# Nanobody substitutions against a Terriglobia copper-binding protein

The target is a copper-binding protein from Terriglobia: MRSLVPSLLFLLVASGCQRNPLPQPVKEYRMSGEIVSMDAKSQTATVKHGKIDGWMEAMTMEYPVKDQQEFAKLKVGKKIQAKILVQGMDYWIAAASEDK

Starting nanobody, numbered sequentially along the chain: QVQLQESGGGLVQAGGSLRLSCTVSGRTSSNYALGWFRQAAGKGREFVAAMDWRSGSTYHTDSVKGRFTISKDSAKNTMYLQMNSLKPEDTAVYYCAHGRFLSGGGDLVVFGNWGQGTQVTVSS

Predicted structure:
Amino acid sequence: MRSLVPSLLFLLVASGCQRNPLPQPVKEYRMSGEIVSMDAKSQTATVKHGKIDGWMEAMTMEYPVKDQQEFAKLKVGKKIQAKILVQGMDYWIAAASEDK
Amino acid sequence: QVQLQESGGGLVQAGGSLRLSCTVSGRTSSNYALGWFRQAAGKGREFVAAMDWRSGSTYHTDSVKGRFTISKDSAKNTMYLQMNSLKPEDTAVYYCAHGRFLSGGGDLVVFGNWGQGTQVTVSS
Repeated sequence: MRSLVPSLLFLLVASGCQRNPLPQPVKEYRMSGEIVSMDAKSQTATVKHGKIDGWMEAMTMEYPVKDQQEFAKLKVGKKIQAKILVQGMDYWIAAASEDK
Repeated sequence: QVQLQESGGGLVQAGGSLRLSCTVSGRTSSNYALGWFRQAAGKGREFVAAMDWRSGSTYHTDSVKGRFTISKDSAKNTMYLQMNSLKPEDTAVYYCAHGRFLSGGGDLVVFGNWGQGTQVTVSS
């Protein structure tokens, strides 16, 4: 009784050695806007912002703020300058400062 | 959490037509907005069209008015963008977006959830 041995190619595929996809690059943008609302439960700020060159036209959007210390600095009604990071489908406020 | 899935992008000749779909799943409020945005290479993501889901009212940016039609199938939780008379300048990644109405702001919409996008390429 003769059995066919799977090719070396099939063994490599069958081993499940699948390379993780490379993380998508992080792009950085500058945003100016006014904080319209905040949600501490989700750690998000809703910002009415101007055009963000290369990324978004002027609109009102909800932004995650991943760093709790950065979130704690934000205040509804304040105008801010912020660094936005974008990676694939994800985006968030990485740092912000108030306009005086 | 709201999830959005676009489909229907592709390559088409100038003057041709495409129909994009956006299916909404997951938790959402009883009323919301769905919108289409597009982003050409090197440009910012810009508004194309939107719909108030409850009322069915629709809005289009001037450059697509009369050529693009937004519609829905409520039973399928699906919004459509029918794109006719396509031009090379319509070439972009098209994104579906979900938004909520801001309390006390009238018709102001806050977009907070986005699909992954579908490429539309219009060749001359």

All structures and binding effects here are computed rather than measured, and may be mistaken.

## Trial 1: L108P + V110P + G112A

L108P + V110P + G112A is strongly disfavored by the calculation. In the starting binder's CDR3 loop, V110 rests against target strand residues T46, T60, M61 and E62, while L108 grazes target T60 and G112 grazes target E62 and Y91. The variant has no reliable placement. Prolines restrict the backbone and remove its NH donors, which may distort the loop, but no single substitution can be blamed.

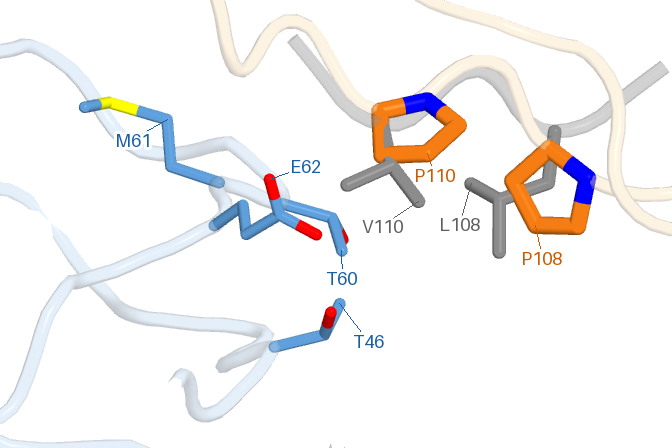
V110P and L108P are overlaid on the earlier pose near target T46, T60, M61 and E62, with old side chains gray, new ones orange and target residues blue. In every panel, a dashed line is a polar contact in that particular model; the text counts only contacts that most of the models share.

## Trial 2: N31G + D107R

Predicted affinity falls sharply with N31G + D107R. Neither N31 in CDR1 nor D107 in CDR3 holds a steady contact in the incumbent, the best design so far, and the variant's pose is uncertain. The contacts do not explain the loss.

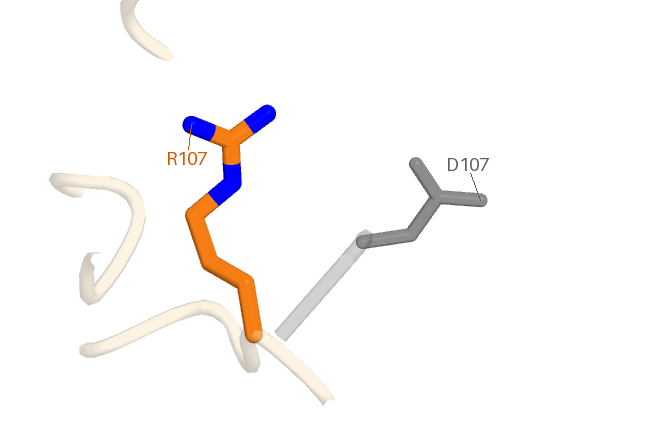
D107R is overlaid on the earlier pose, with no target residue close enough to draw.

## Trial 3: A33V + R100F

A33V + R100F is predicted to be very damaging. Binder A33 has no lasting target contact, but R100 hydrogen-bonds to target T46 and forms a salt bridge with target E62. Phenylalanine can supply neither interaction, a plausible reason why the variant finds no convincing pose, although A33V may contribute.

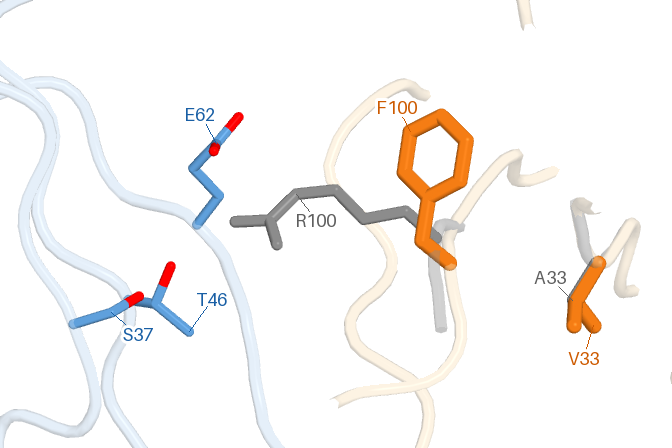
R100F and A33V appear on the earlier pose with target S37, T46 and E62.

## Trial 4: L102D + V110F + G112Q

L102D + V110F + G112Q is far inferior by the score. In the incumbent, L102 only brushes target V36, whereas V110 sits against the target strands and G112 lies at the edge of contact. Larger side chains at 110 and 112 may crowd that surface, but there is no dependable new pose to confirm this.

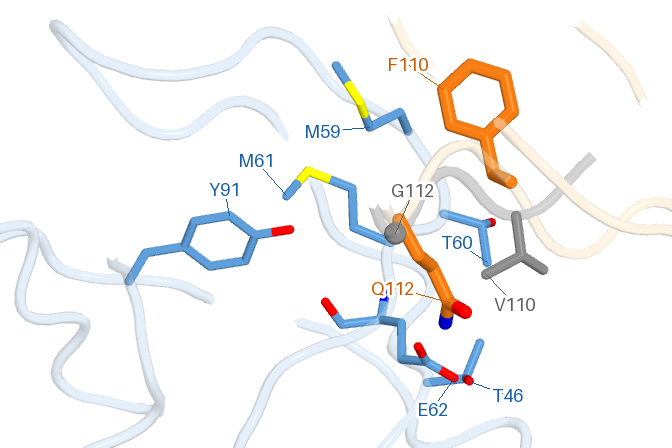
V110F and G112Q are set on the earlier pose beside target T46, M59 to E62, and Y91.

## Trial 5: R100K + V110Y

With R100K + V110Y, the nanobody is predicted to bind much worse. Its position on the target becomes uncertain. Lysine keeps the positive charge but lacks the branched guanidinium group that suits arginine to engaging target T46 and E62 together. Tyrosine puts a bulky ring where valine fits, so either substitution could be responsible.

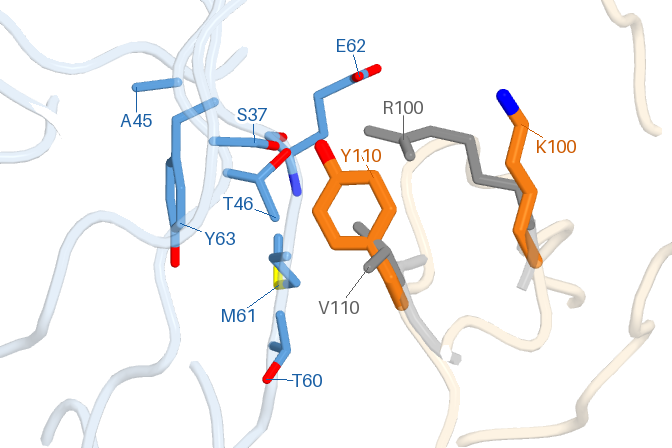
V110Y and R100K are shown on the earlier pose among target residues including T46 and T60 to Y63.

## Trial 6: R100K + L108V

The calculation heavily disfavors R100K + L108V. Both substitutions are conservative, yet no trustworthy pose remains. Since binder L108 only skims target T60, suspicion falls on the loss of arginine's reach and hydrogen-bonding geometry. An effect of the beta-branched valine on loop shape is also possible.

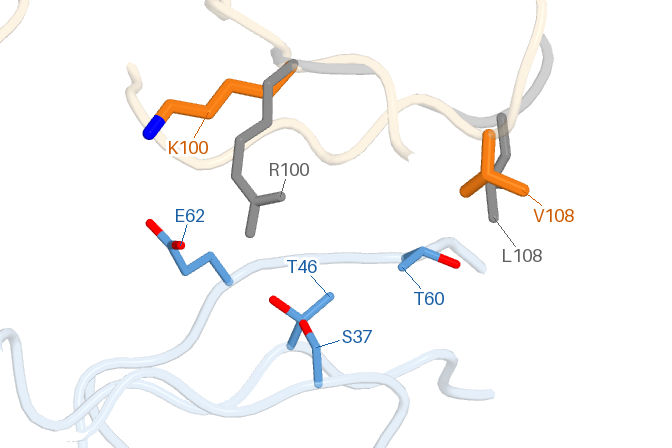
L108V and R100K are overlaid on the earlier pose with target S37, T46, T60 and E62.

## Trial 7: L102G + V109T

L102G + V109T brings a steep fall in predicted affinity. Binder L102 and V109 make only glancing contacts, with target V36 and T60 respectively, and the variant cannot be placed reliably. Both substitutions reduce the loop's hydrophobic surface, but such light contacts hardly explain so large a loss.

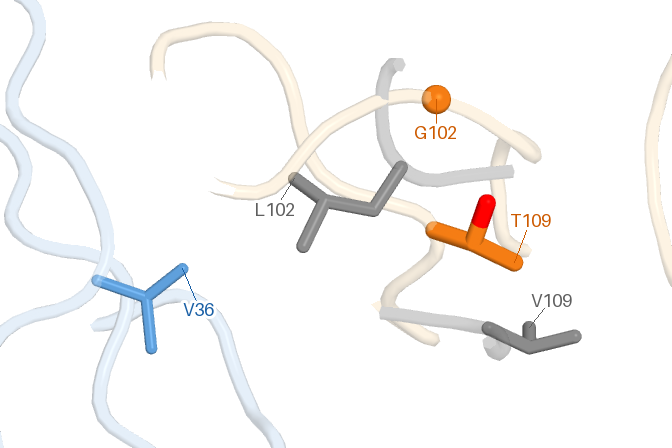
L102G and V109T appear on the earlier pose with target V36.

## Trial 8: V110H + F111S

V110H + F111S is predicted to bind far worse, leaving the starting design as the incumbent. H110 lies against target M61 and makes a backbone hydrogen bond with target E62, and binder V109 gains packing with target T60. However, valine's broader packing at 110 is gone, and S111 merely grazes target E62, where F111 pairs its backbone with both T60 and E62. Binder R100 also loses its bond to target T46, and binder W114 loses its packing with target M59 and its bond to Y91. The disturbance seems to spread along the interface.

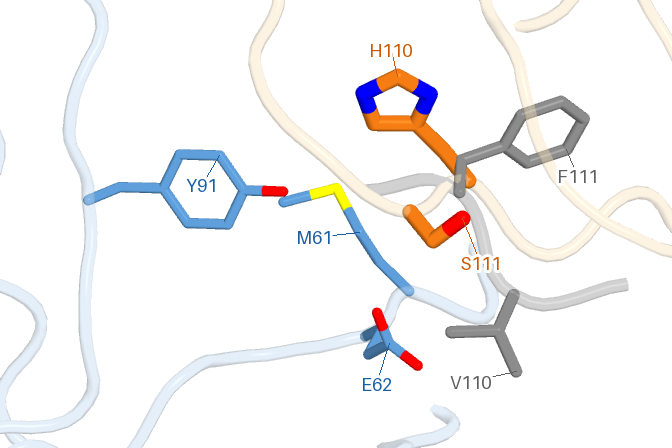
V110H and F111S are shown near target M61, E62 and Y91, with the old binder overlaid on the new pose.

## Trial 9: G99L + L102D + V110P

G99L + L102D + V110P is favored by the calculation and becomes the incumbent. Neither L99 nor D102 contacts the target steadily. P110 gives up some of valine's packing but stays against target M61 and gains a backbone hydrogen bond with E62. Binder V109 now settles onto target T60 and M61, and framework G44 bonds to target E57. In exchange, binder F111 loses its backbone bonds to target T60 and E62, and binder W114 leaves target M59.

The loop appears to shift along the target strand, perhaps steadied by proline. Trial 8 shows a similar shift and trial 1 includes V110P, so neither feature is sufficient alone, and the credit belongs to the combination.

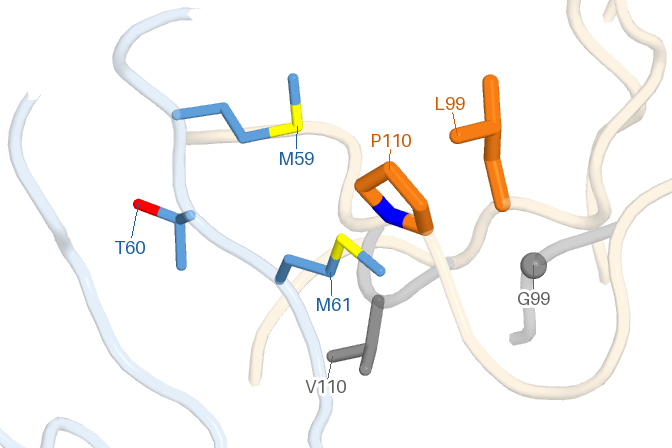
V110P and G99L are shown with target M59, T60 and M61, with the old binder overlaid on the new pose.

## Trial 10: R100H + P110Y

Against the new incumbent, R100H + P110Y is greatly inferior by the score. The salt bridge from binder R100 to target E62 disappears, and the shorter, mostly neutral histidine finds no steady partner. Y110 trades target M61 and E62 for packing with loop residues W55 and M56 and a backbone bond to W55. These contacts belong to a different pose, suggesting that the incumbent's arrangement cannot accommodate the pair.

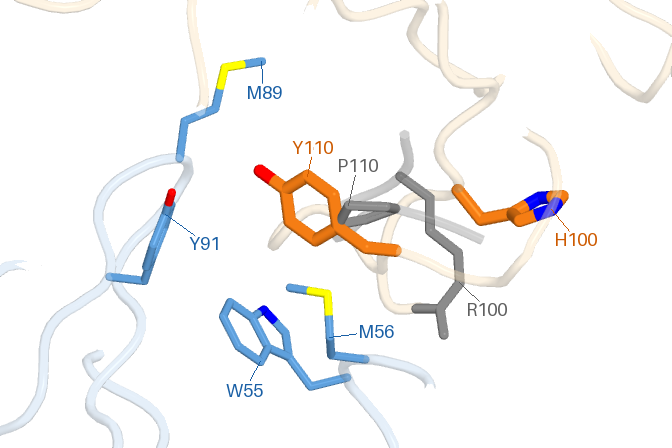
P110Y and R100H appear with target W55, M56, M89 and Y91, with the old binder overlaid on the new pose.

## Trial 11: L108N + F111H

Predicted affinity falls a long way with L108N + F111H. Binder L108 has no steady contact in this incumbent, while F111 leans on target E62. The variant's pose is unresolved. Making both side chains more polar may weaken packing at the interface or within CDR3.

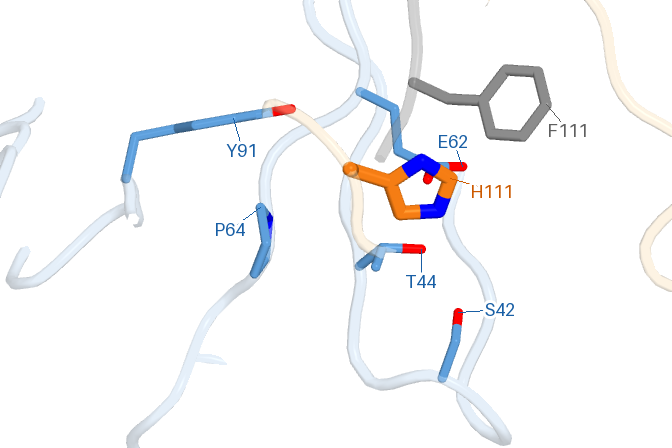
F111H is set on the earlier pose near target S42, T44, E62, P64 and Y91.

## Trial 12: V109I + P110R + F111N

V109I + P110R + F111N is predicted to be severely damaging. It replaces the binder stretch that covers target T46, T60, M61 and E62, and no credible pose results. A long, charged arginine and a polar asparagine probably suit this close packing poorly, while the effect of isoleucine cannot be separated.

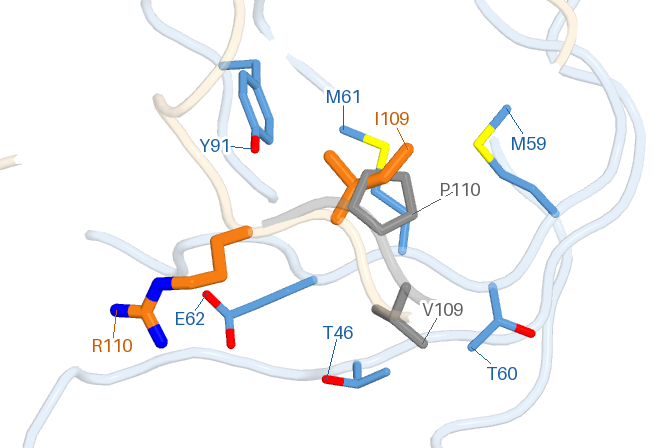
P110R and V109I are overlaid on the earlier pose beside target T46, M59 to E62, and Y91.

## Trial 13: R100L + V109S + F111Y

The calculation strongly disfavors R100L + V109S + F111Y. Leucine cannot form the salt bridge to target E62, and serine lacks the methyl groups that valine presents to target T46, T60 and M61. Tyrosine adds a hydroxyl to the ring beside target E62. With no reliable pose for the variant, each remains a possible cause.

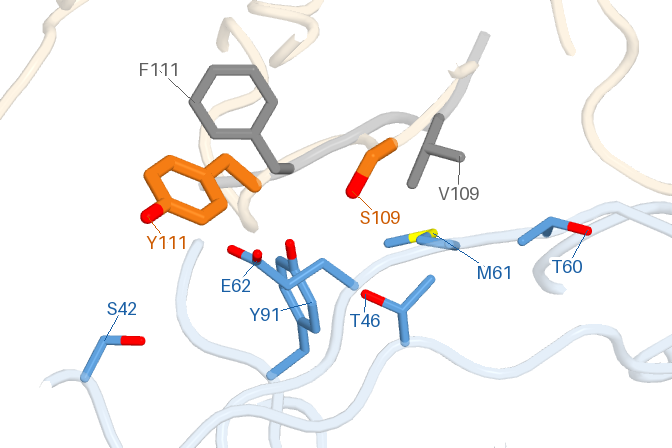
V109S and F111Y appear on the earlier pose with target S42, T46, T60 to E62, and Y91.

## Trial 14: D102N + G105K

Predicted affinity rises with D102N + G105K, and both substitutions are carried forward. Neither CDR3 position touches the target steadily before or after, so contacts do not account for the gain. Removing an acid and adding a lysine makes the loop more positive, which might suit a site containing target E57 and E62. Charge is no general rule, however, since the pair in trial 2 also makes the binder more positive.

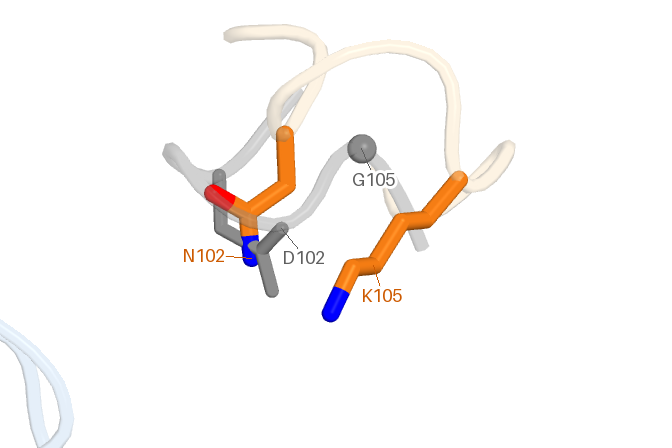
D102N and G105K are shown with no target residue near enough to draw.

## Trial 15: F111M + G112A

F111M + G112A is predicted to be advantageous and joins the incumbent. M111 keeps phenylalanine's packing against target E62. Where G112 offers a backbone hydrogen bond to target Y91, A112 nestles against target P64 and Y91. Binder R100 adds packing with target E62 and binder W114 gains a hydrogen bond to target Y91, although W114 leaves target M61 and binder G44 loses its bond to target E57.

The alanine methyl plausibly fills a small hydrophobic space, though its effect is not isolated from methionine's. With V110P and G112A now both accepted, L108P looks the likelier problem in trial 1, but the surrounding sequence differs.

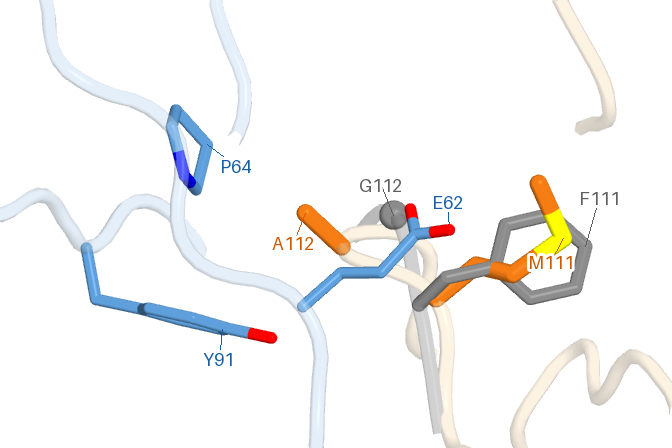
G112A and F111M are shown beside target E62, P64 and Y91.

## Trial 16: R100H + L108Q + P110F

R100H + L108Q + P110F is predicted to bind much worse than the incumbent. Binder L108 just reaches target T60, but R100 engages target T46 and E62, and P110 engages target M61 and E62. The variant has no well-defined pose, possibly because two of the binder's partners for target E62 change at once.

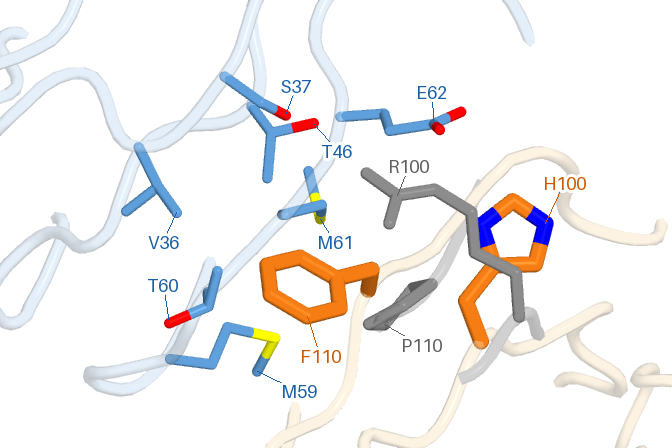
P110F and R100H are shown with target V36, S37, T46 and M59 to E62.

## Trial 17: R100D + P110W + A112V

By the score, R100D + P110W + A112V is far inferior, and the incumbent stands. D100 loses arginine's contacts, and its negative charge would be expected to repel target E62. The binder adopts another pose: W110 meets target K27 and V86 instead of M61 and E62, while V112 leaves target P64 and Y91 to lie against W55 and M56, with a backbone bond to W55. Charge reversal and added bulk may both drive the move.

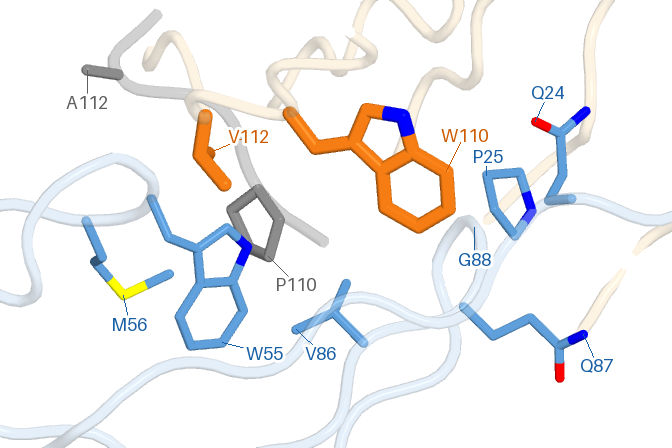
P110W and A112V appear with target residues including W55, M56 and V86, with the old binder overlaid on the new pose.

## The final design and what the predictions favor

The best design comes from trial 15 and carries G99L + L102N + G105K + V110P + F111M + G112A relative to the start. It is predicted to bind far better than the starting nanobody, with a confidently modelled interface.

Final sequence: QVQLQESGGGLVQAGGSLRLSCTVSGRTSSNYALGWFRQAAGKGREFVAAMDWRSGSTYHTDSVKGRFTISKDSAKNTMYLQMNSLKPEDTAVYYCAHLRFNSGKGDLVPMANWGQGTQVTVSS

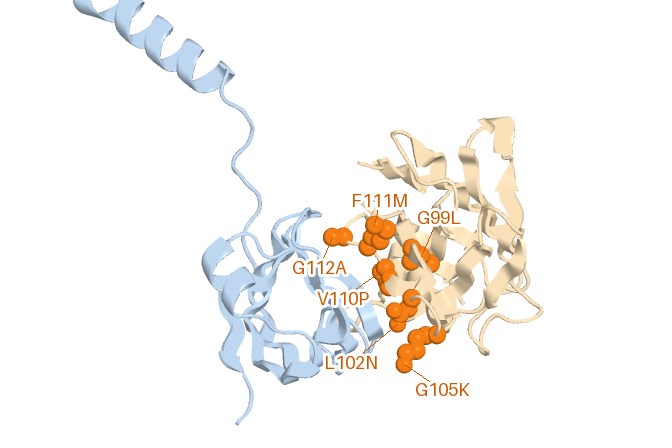
The whole final complex shows the target in pale blue and the binder in pale orange, with side chains that differ from the start as orange spheres.

The predictions favor a binder that uses both its framework and CDR3. In the framework, F37 covers target M59, Q39 bonds to the backbone of target G54, and R45 pairs its backbone with target W55 and E57 while resting on M56. Binder W114 lies against target M56 and Y91, hydrogen-bonding to the latter, and binder Q116 meets target M89. No trial varies these positions, so their preferences are untested.

In CDR3, the calculation favors arginine at 100 to engage target T46 and E62, and compact nonpolar residues, V109 and P110, along target T60 and M61, with a backbone bond from 110 to target E62. It prefers a hydrophobic side chain such as methionine at 111, paired with a small alanine at 112 against target P64 and Y91. Binder L99, N102 and K105 accompany predicted gains without steady contacts.

The predictions argue against replacing binder R100, even with lysine, and against aromatic residues or arginine at 110, polar groups at 109 or 111, and side chains larger than alanine at 112. Every variant that replaces binder L108 is also disfavored, despite its marginal contact. All of these substitutions are tried in combinations, so each preference is an inference about a residue in its context.